# Mutations in a nanobody against an HTH LytTR-type domain

The starting design was a 118-residue nanobody, modelled with its CDRs and part of its framework against an HTH LytTR-type domain-containing protein from Bacillota. All structures and outcomes described here were computed, and none was measured in the laboratory.

Target sequence: MKYYKEVFKKRIAVKVKRQHRYLEINDIMYVESDKHVLNIHLKDSRVIQTTEKLSELEKTINSKRFIRCYQSYLVNMDYIKDAKTDFILSNDIRIPIRVRGRKEIIERYHKYYSAERMNDHL

Starting nanobody: QVQLVESGGGLVRPGGSLRLSCAASGSISSFSNMGWYRQAPGKQRELVARIFSSGYTVYADSVKGRFTISRDNAKNAVYLQMNSLKPEDTAVYYCNAIKAKGEDPDYWGQGTQVTVSS

Predicted starting complex, target first:
């Protein structure tokens, strides 16, 4: 199970202090837009800051595993462990889900975690 | 570390009922979603039902209206009530629990056999 997931790795380039840094999208837990910077939160607790727009980073990531659940948040669904009025991540961080369209966002999470057959995840 | 143990399987005639139980050795309150899969000989393991901590449920089309999944966090257990059983429901039934896909492996029980036959 675990080894099969790692076959579909993707790396992206982000601009950090006038240089490019390459990140595995599988390591990105969530991205937060804060004022004029994006905080890219990695699963190992590192935070990478970039000045790119969140919408542009979302396009660069280009992965169905990522969900724009709030204007200032992009979340990797691999790290969601629960959903209430917010998403609760594996490190217990809570990410708001916008009120408008909340049902559809939570449904996408439910669908993501409800594989119909094992070969979809092998 | 959590272990899942299924029980309640057995032999039943078509049209009968069975109730499967999945007991967890650890607290299931830390698992947002738990479910049942089944595997018949020569077939892929397939989803039967899944329940989220919110109470939201998902069912395979083949069991809708006949099976009901429920969870009892106080008893650390998940249940599958199976009514109107058909020979096509014959399989090994596995309990499954997931925390977050990116951090932990899926947790699976050893399975319990359900046989629907005259």

Residues are numbered sequentially along each chain, without antibody numbering conventions. The nanobody's CDR2 lay along the target helix bearing Y109, H110, Y113 and S114, while CDR1 and CDR2 reached the target strand at K81 and D82. CDR3 met the target around D78, Y79 and Y113, and framework residues held the end of the helix out to M118. Each variant was made from the running best, initially this design, and compared with it.

## Y56R

In CDR2, Y56 rested against target H110. With arginine there, the nanobody was predicted to bind far worse, and no reliable pose emerged. A flexible, charged side chain probably made a poor substitute for a flat ring beside the histidine.

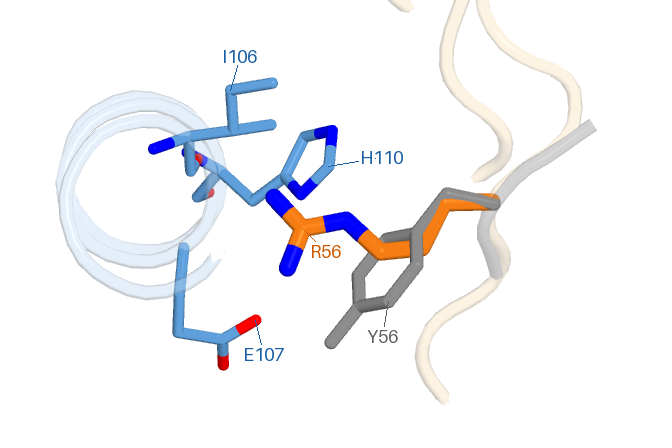
Y56R, laid onto the earlier pose near target I106, E107 and H110, with the old side chain in gray, the new one in orange and target residues in blue. Only one of the repeated predictions is pictured each time, with dashes for its possible hydrogen bonds; the text follows the consensus of the predictions, so the two can differ.

## F52W

F52, also in CDR2, sat against target Y109, H110 and Y113. The tryptophan variant was predicted to bind worse. W52 reached target D82 and hydrogen-bonded to Y109, but the pose shifted, and binder L47, R50 and V58 all lost their packing against target S114. The larger ring may have gained its contacts at the expense of the fit farther along the helix.

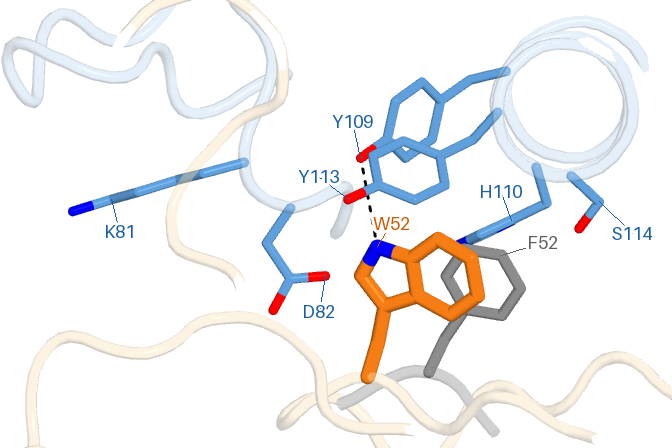
F52W beside target D82, Y109, H110 and Y113.

## F52W/Y56F/G102P

This variant combined the same tryptophan with mutations at Y56, the neighbor of target H110, and at G102 in CDR3, whose backbone hydrogen-bonded to that of target D78. It was predicted to bind better and became the running best.

In a shifted pose, W52 lay against target D82, Y109, H110 and Y113 and hydrogen-bonded to Y109. F56 kept the contact with H110, and P102 packed against target D78 and Y79. Since F52W alone had been unfavorable, one or both of its companions presumably made the difference. Proline may have steadied CDR3, but its effect was not separated from that of Y56F.

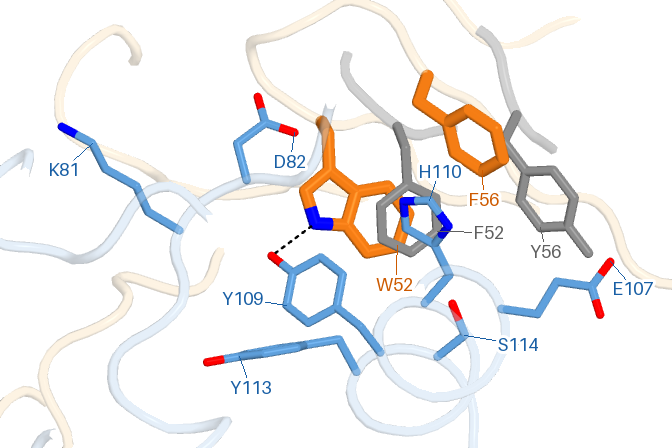
F52W and Y56F among target D82, Y109, H110, Y113 and S114.

## A100F/K101P

In the running best, A100 of CDR3 touched target Y79 and K81, while K101 only grazed target D78 and S90. Predicted binding was better with the pair of mutations, and both were carried forward.

F100 spread across target Y79, I80, K81 and S90, whereas P101 had no consistent partner. Elsewhere, binder E103 gained a salt bridge to target K43. The phenyl ring plausibly covered surface that alanine could not reach, and a second proline may have stiffened the loop, although neither mutation was tried alone.

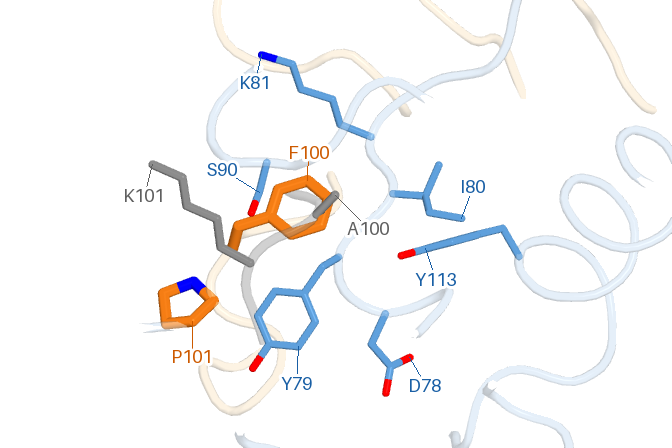
A100F and K101P near target D78, Y79, I80, K81 and S90, with the old binder laid onto the new pose.

## I98F/P105I

Both positions lay in CDR3, where I98 contacted target Y113 and R117 and P105 made no lasting contact. This variant was predicted to bind far worse and could not be placed with confidence. Phenylalanine may have been too bulky against the helix, or removing the proline may have loosened the loop.

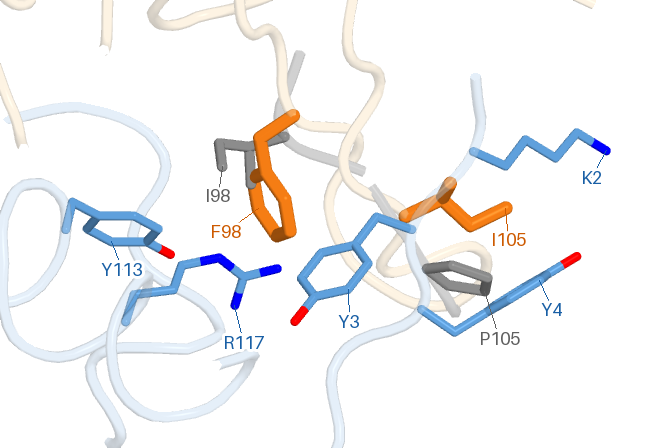
I98F and P105I with target K2, Y3, Y4, Y113 and R117.

## I98V/P102M

These mutations shortened I98, next to target Y113 and R117, and replaced P102, which lay against target D78 and Y79. The result was predicted to bind worse.

The pose moved, leaving V98 only brushing the target and M102 against target Y4, D78 and E116. Binder W52 lost its packing on target Y109, and binder F100 lost target Y79. A smaller side chain at 98 and a freer backbone at 102 could each have unsettled the interface.

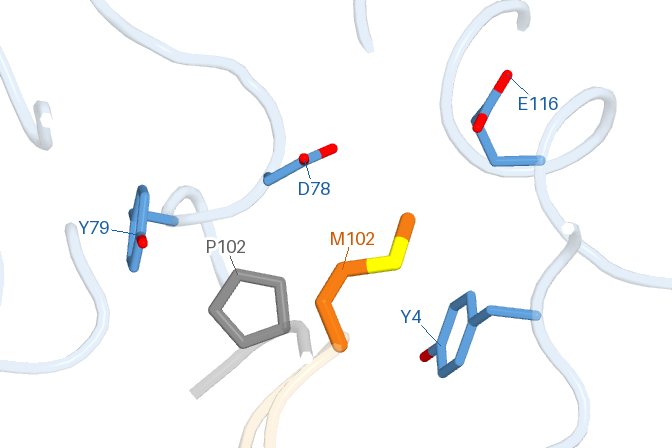
P102M near target Y4, D78, Y79 and E116.

## V58L

V58 of CDR2 touched target S114. Leucine in its place was predicted to bind worse, even though it kept that contact and also reached target H110. The contacts did not explain the loss, though a β-branched valine generally suits a strand better than leucine does.

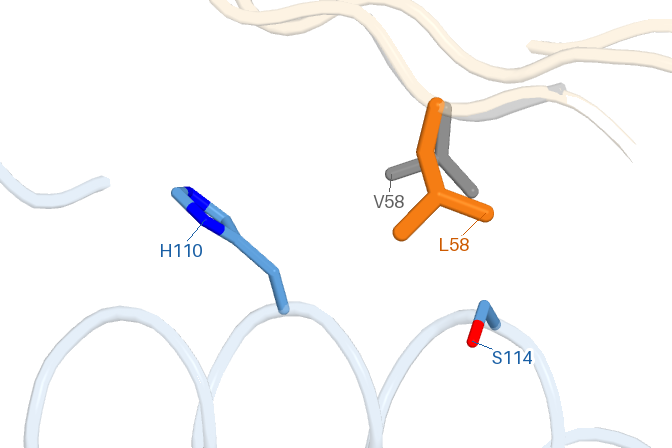
V58L beside target H110 and S114.

## R50Q/S53G/D106E

In CDR2, R50 lay against target Y113 and S53 hydrogen-bonded to target D82. In CDR3, D106 formed a salt bridge with target R117. Changing all three gave a design predicted to bind far worse.

In the altered pose, Q50 and E106 scarcely met the target, and G53 held D82 through its backbone. The salt bridges to target R117 and K43 both disappeared. Glutamate preserved the charge at 106 but may have had the wrong reach, although the other two mutations could also have been responsible.

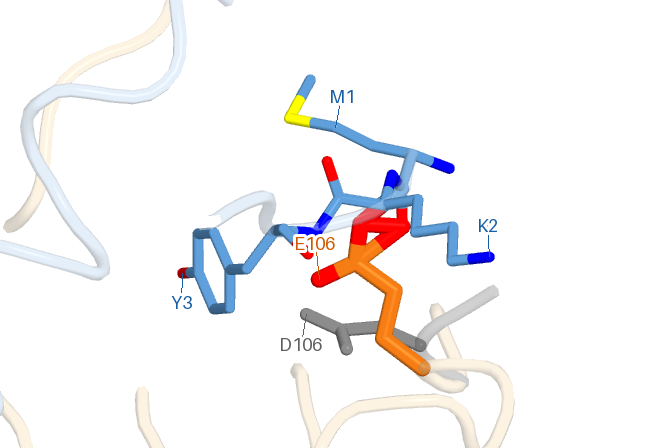
D106E near target M1, K2 and Y3, with the old binder laid onto the new pose.

## K99G

K99 sat in CDR3 without any steady contact with the target. The glycine variant was predicted to bind better and took over as the running best.

G99 made no steady contact either, but its neighbors changed theirs. Binder I98 gained target M118, and binder F100 gained target Y113 while giving up S90. In the framework, R45 reached target L122. The benefit was therefore probably indirect, with glycine permitting a backbone shape that seated the flanking hydrophobic residues more favorably.

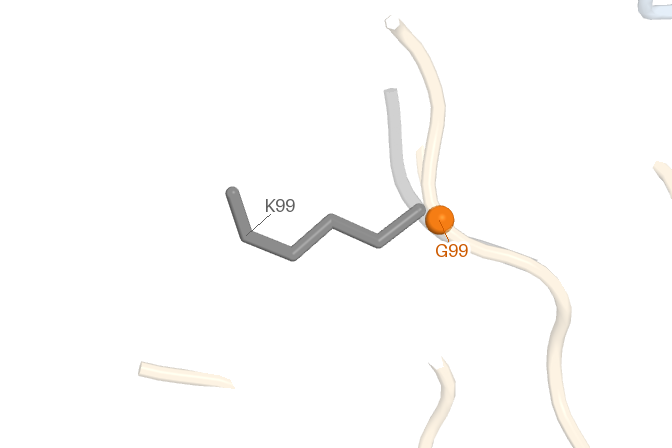
K99G, with no target residue close enough to be drawn.

## S29G/P102V

S29 in CDR1 had no regular partner on the target, and P102 still rested on target D78 and Y79. Predicted binding was far worse after these two mutations.

V102 retained both contacts and G29 made none, but binder I98 lost target M118 and binder E103 lost a hydrogen bond to target Y79. Proline may have supplied a loop shape that valine could not hold, though added flexibility in CDR1 was an equally untested explanation.

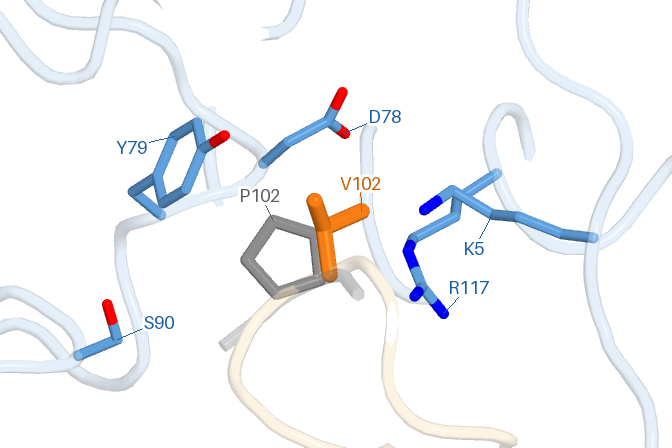
P102V near target K5, D78, Y79, S90 and R117.

## Y107F

Y107, at the end of CDR3, lay against target K2. Removing its hydroxyl left predicted binding about the same, so the running best kept tyrosine. F107 made the same contact, suggesting that the hydroxyl contributed little.

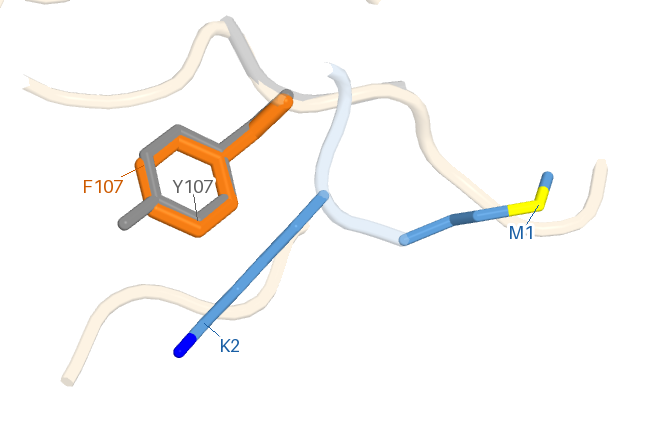
Y107F beside target M1 and K2.

## R50K/I98Y/Y107F

R50 by now only skimmed target Y113, S114 and M118, while I98 packed against Y113 and M118, and Y107 against target K2. The triple variant was predicted to bind far worse.

K50 touched target Y113, and F107 kept K2. Y98 held Y113 but exchanged M118 for target K5, which also drew new hydrogen bonds from the CDR3 backbone. Because Y107F alone had been neutral, R50K or I98Y was the likelier cause. An aromatic ring at 98 may have fitted poorly, as was also possible in I98F/P105I.

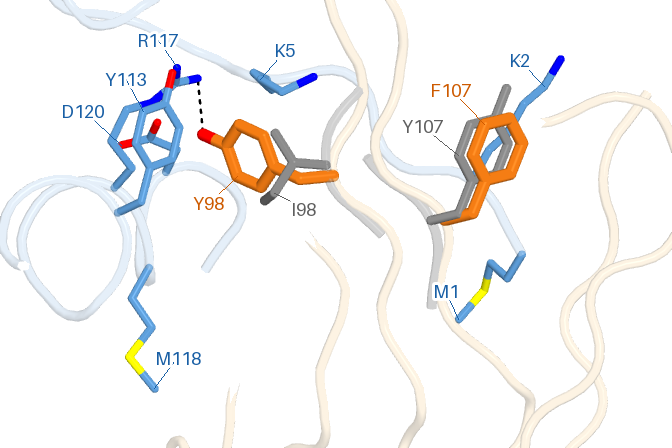
I98Y and Y107F with target K2, K5, Y113, R117 and M118.

## D106L

D106 paired its backbone with that of target Y3, formed a salt bridge with target R117 and hydrogen-bonded to target H121. With leucine, the design was predicted to bind worse.

L106 preserved the backbone pairing and packed against target M118 and H121, but could make neither polar side-chain interaction. The added hydrophobic contact apparently did not compensate for losing a carboxylate beside arginine and histidine.

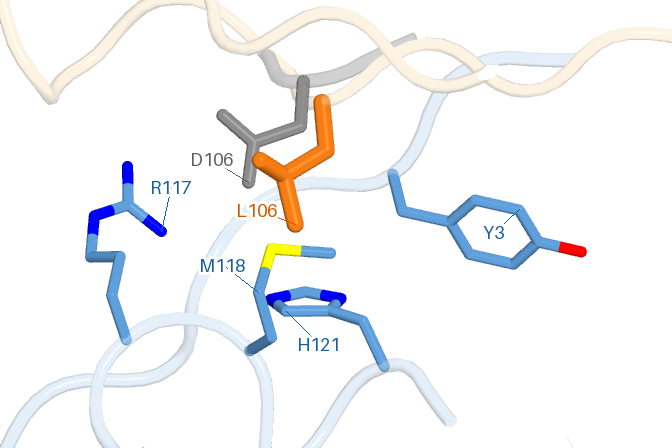
D106L among target Y3, R117, M118 and H121.

## S53R

S53 hydrogen-bonded to target D82. Arginine made no appreciable difference to predicted binding and was not carried forward. R53 bonded to D82 through its backbone and formed no salt bridge, which may be why the opposite charge brought no benefit.

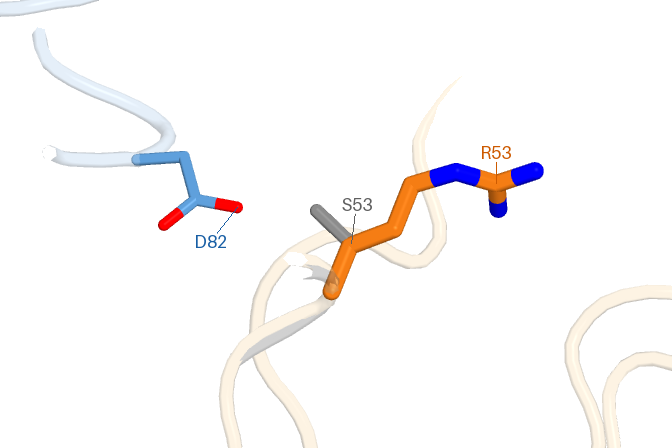
S53R beside target D82.

## F56H/N96S/P102K

F56 lay against target H110, N96 at the base of CDR3 lightly touched target M118 and H121, and P102 covered target D78 and Y79. Together, the mutations were predicted to bind far worse.

H56 kept its packing on H110 and added a hydrogen bond, while S96 had no steady contact. K102 reached target K5 and D78, lost Y79 and brought its positive charge close to target R117. Binder framework residues Y37 and R45 lost target M118 and L122, respectively. Charge repulsion and the missing proline were plausible causes, but the three mutations were not separated.

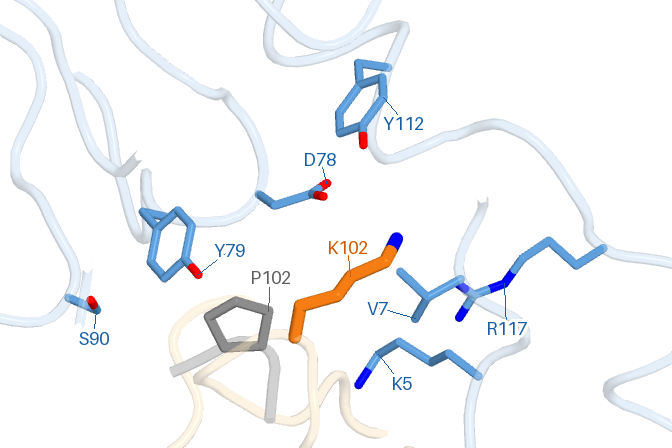
P102K near target K5, D78, Y79 and R117.

## W52F/F100A/P102G

This variant restored three starting residues. W52 had contacted target D82, Y109, H110 and Y113, F100 had covered target I80, K81 and Y113, and P102 had met target D78 and Y79. The reversion was predicted to bind far worse and yielded no dependable pose. It probably removed too much packing and loop rigidity at once, though each residue's share remained unknown.

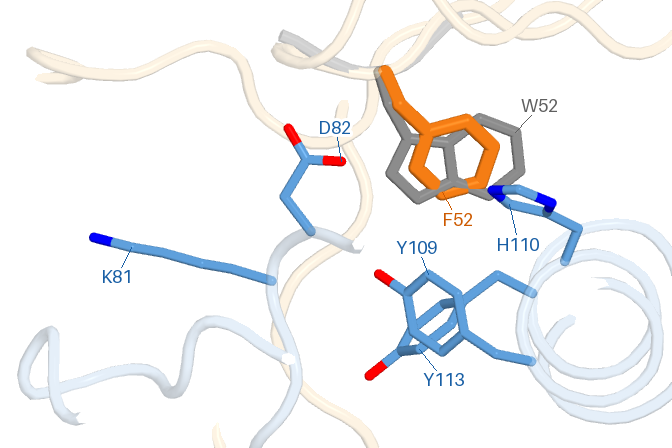
W52F, laid onto the earlier pose near target D82, Y109, H110 and Y113.

## The overall best design

The best design was the one reached with K99G, carrying F52W/Y56F/K99G/A100F/K101P/G102P. It was predicted to bind far better than the starting nanobody, and its interface was modelled with confidence.

Final nanobody: QVQLVESGGGLVRPGGSLRLSCAASGSISSFSNMGWYRQAPGKQRELVARIWSSGFTVYADSVKGRFTISRDNAKNAVYLQMNSLKPEDTAVYYCNAIGFPPEDPDYWGQGTQVTVSS

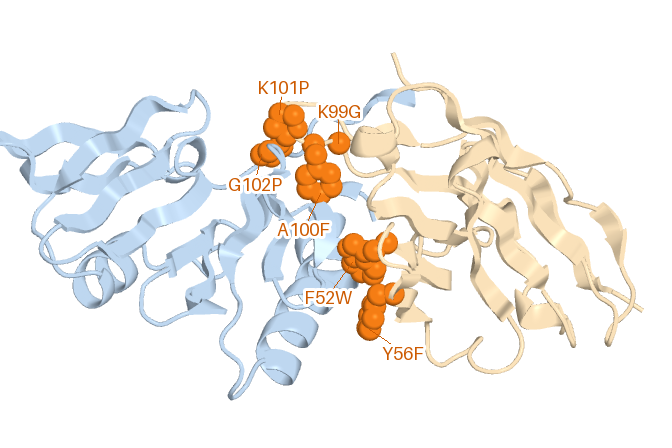
The whole final complex, with the target in pale blue, the binder in pale orange and side chains that differ from the start as orange spheres.

## What the predictions favored against this target

The predictions favored aromatic side chains against the target helix and its neighboring strand. Binder W52 spanned target D82, Y109, H110 and Y113, binder F56 met H110, and binder F100 covered I80, K81 and Y113. The tryptophan appeared in an improved design only alongside Y56F/G102P. Modest aliphatic residues accompanied these rings, with binder V58 on target S114 and binder I98 on Y113 and M118.

CDR3 fared best with G99 followed by F100, P101 and P102, the prolines resting on target Y79. The favored design also had acidic partners for the target's basic residues, placing binder D106 at R117 and binder E103 at K43. Binder S53 and S54 hydrogen-bonded to target D82, and framework Y37, R45 and W108 packed around target M118, H121 and L122. Binder positions 53 and 107 tolerated arginine and phenylalanine, respectively, without gain.

The single mutations argued against arginine at binder position 56 and leucine at 58 or 106. Every variant that replaced R50, I98 or P102 was also predicted to bind worse, but each carried other mutations, so the case for keeping those three residues was less direct.